A binder for this site on a sigma-70 family RNA polymerase sigma factor from Megamonas faces a mixed chemical problem. Lysines, arginines and a glutamate lie among aromatic rings and cysteines, spread over helices and loops. Covering the nonpolar surface displaces water, but polar groups covered along with it need new partners.

Target sequence: MTKIDEAKEYLQQVYKAKQVCLRCNADLEELRATSIMLIPSYKERTGFSNIKHDTSDFISKLEQQEEEMERLKLEWLNKRIEIKSFLNNINMSENIKNVLILRYVSLRKWEEIACSINCSFRWVHTLHSQGLSIVAKKIKN

Starting minibinder, 65 residues: SEDEADEAAADADNQSDFPPTLDTSKRRLRLNQRRLRRVKGKDPEKERKYRRLIRLTRQEIRALQ

Co-folded model of the target and the binder:
């Protein structure tokens, strides 16, 4: 694994945290859909039935999953702050810094980056390569 | 169609970490010209975006020639 690959892997932590959030949200949406189906006759039964106990256990599991979703969202936010702060503390040109932040923190595609900093597609890729080299030196050791 | 193939190739170029070639830049120019025609008079923000991308891509093509 090259040092440039290590730098890219470090910077990709925001993207990876986002993907974890997306997977957890999909699982939560599926669980919420299931909870609606599992309490179909709640209004037709008394509040003093075993169905309330089973419903309470399911709702407790749903609440646990919602708490996990909120924890993962916070981790994603914290990772954005961490990587942006790391990049801002490195001495590099503003264009290089902006390319890295837009790519790895804001998760923009190359066309969006080029438009945002008013640079050609080729020049954005040059800045990206230069930025990765600078980051690779900083994360060494 | 040719337009659909161009769009798929341009989307791949937009994700790739490899620098553009003359061919990929010409393809991106055609794509953004089509995008501009579609939104002209309808969406001022996108119109400005596509005009900027066209200008930048023409500069890139000149540099690659």

The binder has three helices, with a loop between the first two that also meets the target. All structures and effects on binding here are computed by a model, not measured. Each round mutates the parent sequence, meaning the best design so far, and is judged against it.

## Round 1: Q15L and L56A

In the binder's loop, Gln15 makes a backbone hydrogen bond to target Arg103 and rests against Lys109. Leu56, on binder helix 3, lies against target Asn118 and Cys119. With Q15L and L56A on the binder, predicted binding falls far below that of the parent sequence.

The model cannot place this variant reliably, so there are no new contacts to read. Alanine may be too small to fill the leucine's space, but the two mutations cannot be separated here. Neither is kept.

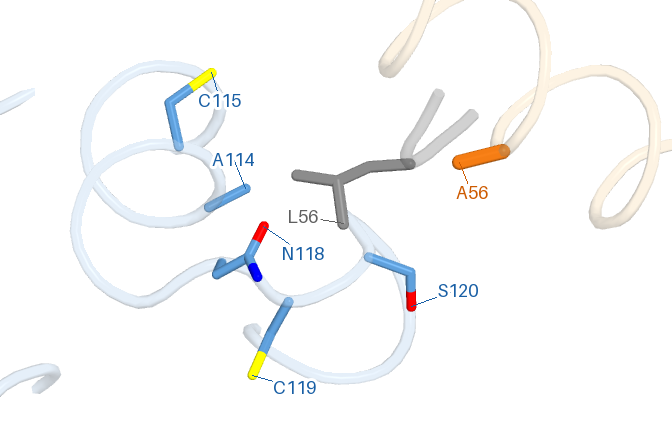
L56A beside target Ala114, Cys115, Asn118, Cys119 and Ser120, with the old side chain gray, the new one orange and target residues blue. Only one of the repeated predictions is pictured each time, with dashes for its possible hydrogen bonds; the text goes by what most predictions agree on, which may be fewer bonds.

## Round 2: R52Q

Arg52, on binder helix 3, touches target Cys115 and hydrogen-bonds to its backbone. Against the parent sequence, R52Q is predicted to give a better binder.

Glutamine keeps both contacts and adds a hydrogen bond to target Asn118. A shorter, neutral amide that can both donate and accept hydrogen bonds probably suits this spot better than arginine. R52Q is carried forward.

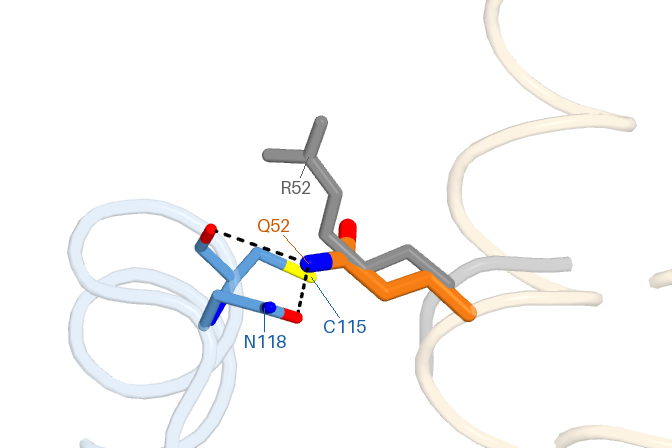
R52Q with target Cys115 and Asn118.

## Round 3: N32R

Asn32, on binder helix 2, hydrogen-bonds to target Glu111. The computed consequence of N32R is greatly weakened binding.

No trustworthy arrangement of the complex emerges. Arginine near a glutamate could form a salt bridge in principle, but it may be too long for this space, or be repelled by the binder's nearby Arg28 and Arg35. Asn32 stays.

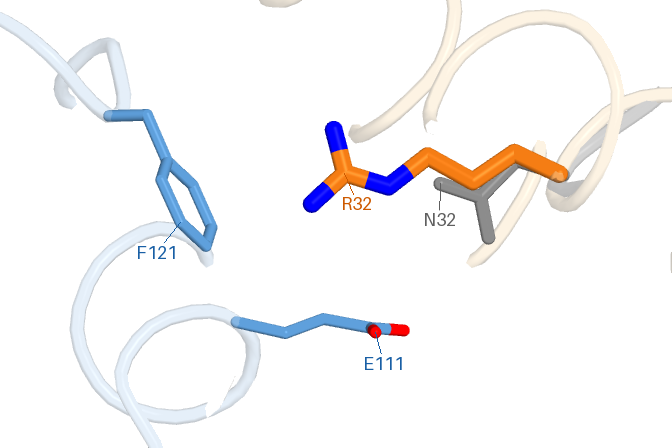
N32R with target Glu111 and Phe121.

## Round 4: P19A and L64F

Pro19, in the binder's loop, only grazes target His125, while Leu64, near the end of helix 3, leans on target Arg122. The model places P19A with L64F above the parent sequence, and both are carried forward.

Ala19 and Phe64 have the same partners as their predecessors. Elsewhere, binder Arg55 gains a hydrogen bond to target Asn118, and binder Asp17 reaches target His128. Binder Asn14 trades a backbone bond with target Trp110 for one with Arg103, while binder Gln15 lets go of target Arg103 and Lys109. Removing a rigid proline may let the loop resettle, though this round alone cannot credit either mutation.

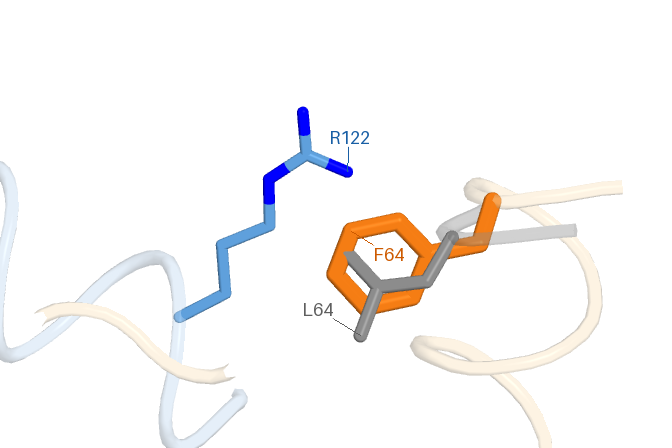
L64F with target Arg122.

## Round 5: E60D

Glu60, on binder helix 3, hydrogen-bonds to the backbone of target Phe121 and Arg122 and lies against the latter. The complex bearing E60D is predicted to be tighter than that of the parent sequence.

Aspartate keeps these contacts, adds a hydrogen bond to target Ser120 and touches Phe121. Among other shifts, binder Leu53 meets target Phe121 and binder Asp11 pairs with target Lys109. A target helix begins around Phe121, and the exposed backbone NH groups at a helix start generally welcome a carboxylate. The shorter side chain plausibly serves them while letting the binder sit closer. E60D joins the parent sequence.

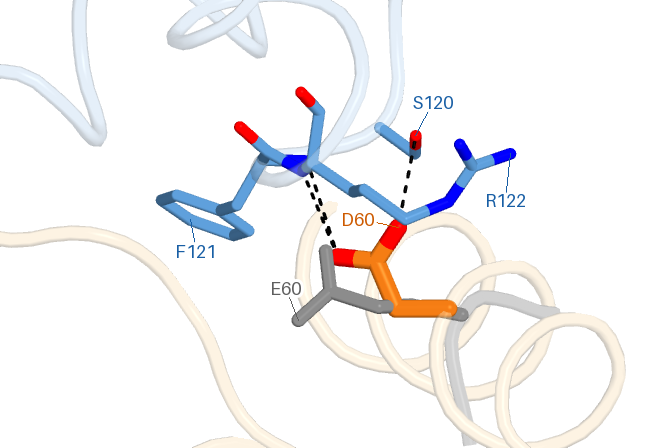
E60D with target Ser120, Phe121 and Arg122.

## Round 6: F18D

Phe18, in the binder's loop, hydrogen-bonds through its backbone to target His125. The model's verdict on F18D is neutral for binding, so the parent sequence stands.

Asp18 hardly reaches His125. Neighbouring Asp17 gains a salt bridge to target Arg103, while those from binder Asp11 and Lys49 disappear. Gains and losses may cancel, and the aromatic ring appears dispensable.

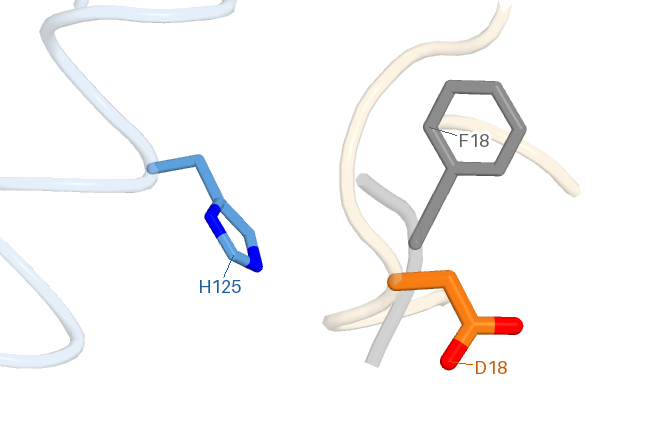
F18D with target His125.

## Round 7: D11E

Asp11, on binder helix 1, forms a salt bridge with target Lys109. With D11E, predicted binding is flat relative to the parent sequence.

Glutamate makes the same bridge, presumably because a flexible lysine can accommodate an acid of either length. Asp11 is retained.

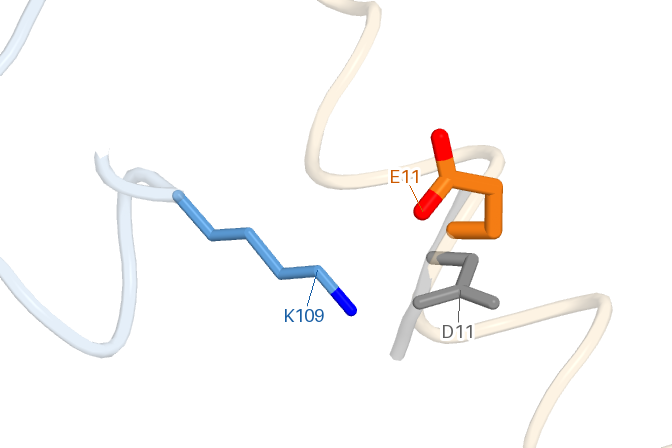
D11E with target Lys109.

## Round 8: F64L

Phe64, on binder helix 3, rests on target Arg122, and F64L restores the starting residue. This mutation is predicted to leave binding about the same.

Leucine also lies against Arg122, so either nonpolar side chain seems adequate. This points to P19A as the likelier source of the gain in round 4, although E60D has since changed the background. Phe64 remains in the parent sequence.

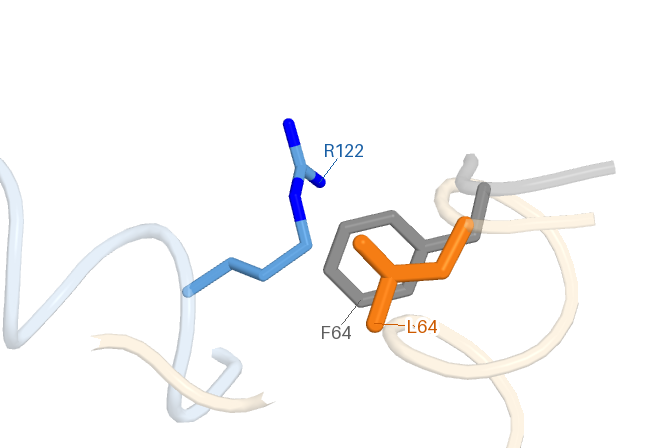
F64L with target Arg122.

## Round 9: N14Y and L56M

Asn14, on binder helix 1, hydrogen-bonds to target Arg103 and the Trp110 backbone, and touches Lys109. Binder Leu56 now sits against target Ala114, Cys119 and Ser120. The expected consequence of N14Y with L56M is weakened binding.

Tyrosine lies against target Tyr15 and Arg103 and keeps the backbone bond to Arg103, but the asparagine's side-chain hydrogen bonds are gone. Methionine keeps the leucine's partners and adds target Asn118. The lost polar contacts are a possible cause, though neither mutation is tested alone. Both are dropped.

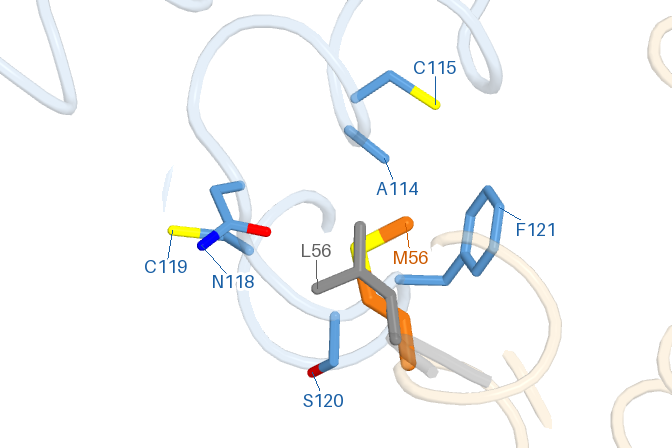
L56M with target Ala114, Cys115 and Asn118 through Phe121.

## Round 10: R35I

Arg35, on binder helix 2, makes a salt bridge with target Glu111. The prediction puts R35I far below the parent sequence.

Isoleucine finds no lasting contact with the target, and binder Asn14 also loses hydrogen bonds to target Arg103 and Trp110. A short hydrocarbon cannot offset the glutamate's charge, and the size of the drop suggests that this bridge helps position the binder. Arg35 stays.

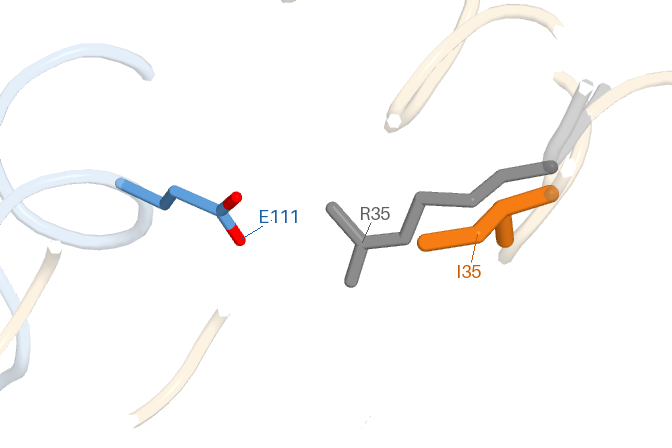
R35I with target Glu111.

## Round 11: N14S

N14S shortens the helix 1 residue through which the binder contacts target Arg103, Lys109 and Trp110. The modelled complex is about as tight as with the parent sequence, which is kept.

Serine still touches Lys109 and now hydrogen-bonds to the backbone of target Glu111. Meanwhile, binder Asp17 picks up Arg103 and Trp110. A small polar residue apparently allows this network to rearrange at little cost.

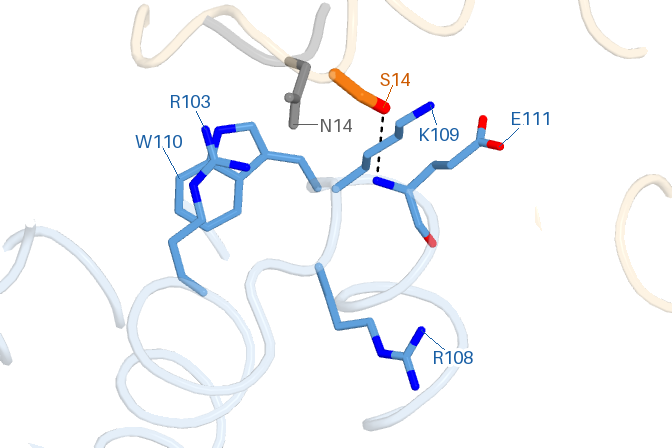
N14S with target Arg103 and Arg108 through Glu111.

## Round 12: L53Y

Leu53, on binder helix 3, nestles among target Glu111, Cys115 and Phe121. The model judges L53Y destabilizing for binding.

Tyrosine still touches Glu111 and Cys115 but loses Phe121, and the salt bridge from binder Lys49 to target Glu111 disappears. The large, rigid ring probably fits this space poorly and disturbs its neighbours. Leu53 is retained.

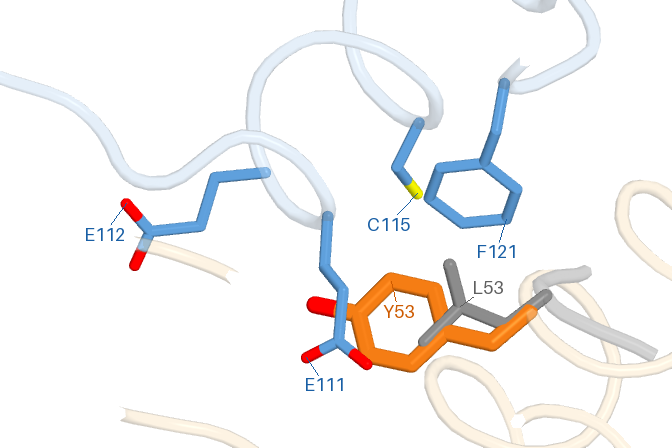
L53Y with target Glu111, Glu112, Cys115 and Phe121.

## Round 13: Q15D

In the parent sequence, loop residue Gln15 makes a backbone hydrogen bond to target Trp110. With Q15D on the binder, computed binding holds level.

Asp15 has no persistent target contact, so the glutamine seems to contribute little. That casts suspicion on L56A in round 1, although leucine at position 15 could behave differently from aspartate. Q15D is not adopted.

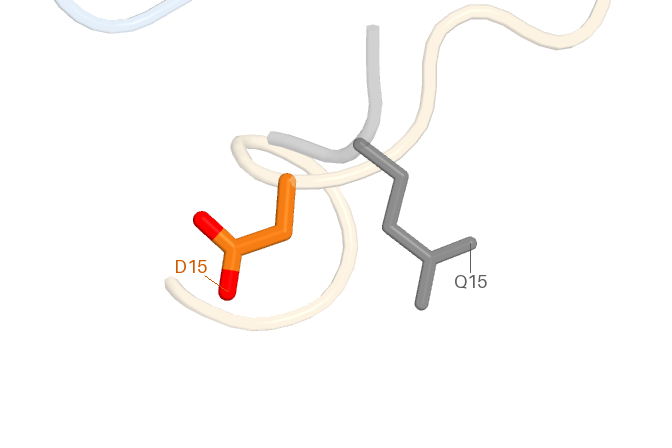
Q15D, with no target residue close enough to be drawn.

## Round 14: L56F

Leu56, on binder helix 3, covers target Ala114, Cys119 and Ser120. Against the parent sequence, L56F is predicted to give a roughly equivalent binder.

The ring keeps those partners and also reaches target Cys115, Asn118 and Phe121, but binder Gln52 loses its hydrogen bond to the Cys115 backbone. That loss may offset the wider coverage: touching more of the target need not improve a design. Leu56 stays.

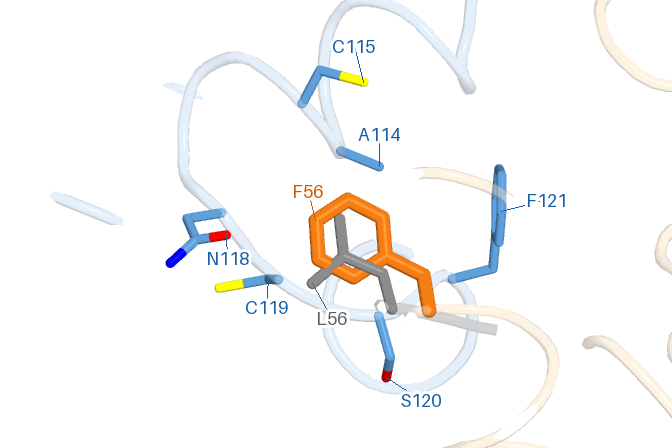
L56F with target Ala114, Cys115 and Asn118 through Phe121.

## Round 15: N14R and L56I

Binder Asn14 engages target Arg103, Lys109 and Trp110, while binder Leu56 meets target Ala114, Cys119 and Ser120. The predicted consequence of N14R with L56I is weaker binding, and neither is kept.

Arg14 retains only the backbone bond to Arg103, and Ile56 shifts onto target Ser120 and Phe121. A positive charge probably sits badly beside two basic target residues, and a beta-branched side chain may fit less well than leucine. Either or both could be responsible.

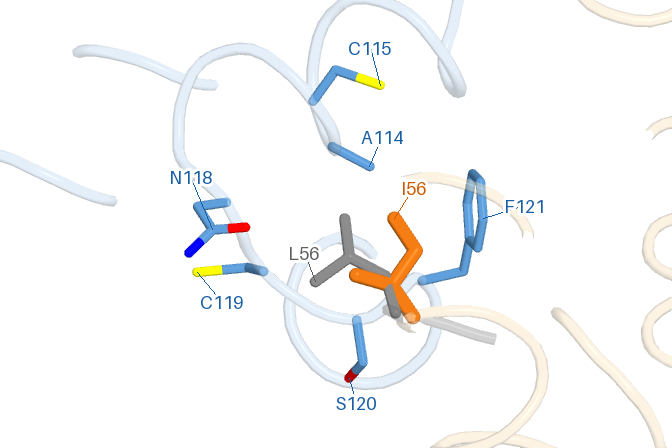
L56I with target Ala114, Cys115 and Asn118 through Phe121.

## Round 16: D60I

Asp60, on binder helix 3, hydrogen-bonds to target Ser120 and to the backbone of Phe121 and Arg122. The model ranks D60I far below the parent sequence, which stands.

The variant has no dependable predicted binding geometry. Isoleucine's side chain cannot accept hydrogen bonds, so it would likely cover the start of the target helix while leaving its polar groups unsatisfied.

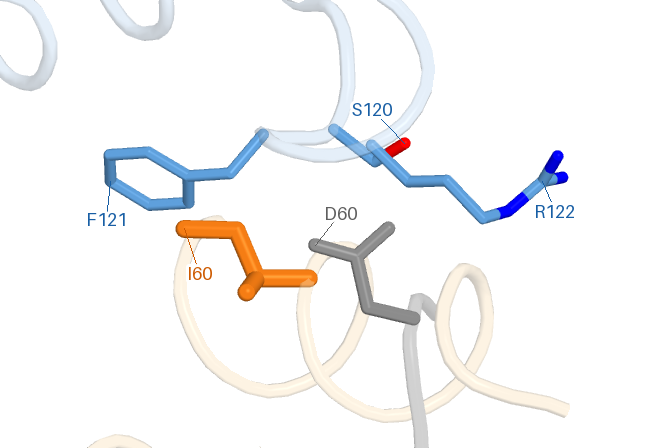
D60I laid onto the earlier design's pose, with target Ser120, Phe121 and Arg122.

## What the predictions favor

The best design overall is the one from round 5, carrying P19A, R52Q, E60D and L64F. It is predicted to bind far better than the start, and its interface is modelled with confidence.

Final sequence: SEDEADEAAADADNQSDFAPTLDTSKRRLRLNQRRLRRVKGKDPEKERKYRQLIRLTRQDIRAFQ

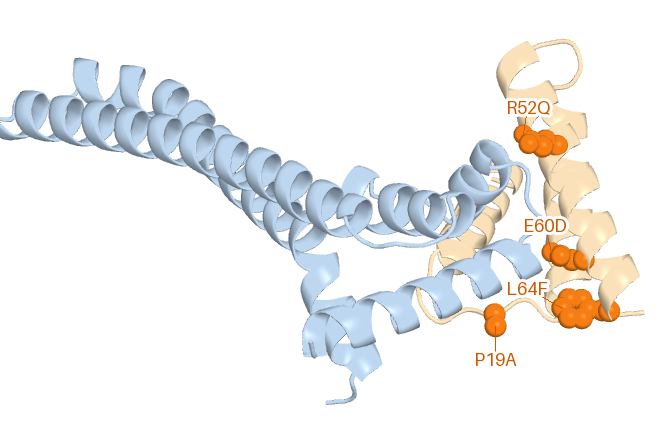
The whole final complex, with the target pale blue, the binder pale orange and side chains that differ from the start as orange spheres.

The predictions favor two charged anchors on the binder. One is an acid at position 60, preferably aspartate, facing target Ser120 and the backbone of Phe121 and Arg122. The other is Arg35, paired with target Glu111. Along binder helix 3, they favor glutamine at 52 to link target Cys115 and Asn118, leucine at 53, and leucine or phenylalanine at 56 to cover target Ala114 and Cys119. Binder position 14 suits a small polar residue, asparagine or serine, and alanine is probably preferable to proline at 19. Positions 11, 15, 18 and 64 tolerate the single mutations tried.

The predictions argue against replacing either anchor with a nonpolar residue such as isoleucine, and against arginine at 32 or tyrosine at 53. Large residues at 14 and alanine at 56 also look unfavorable, though that evidence comes only from paired mutations.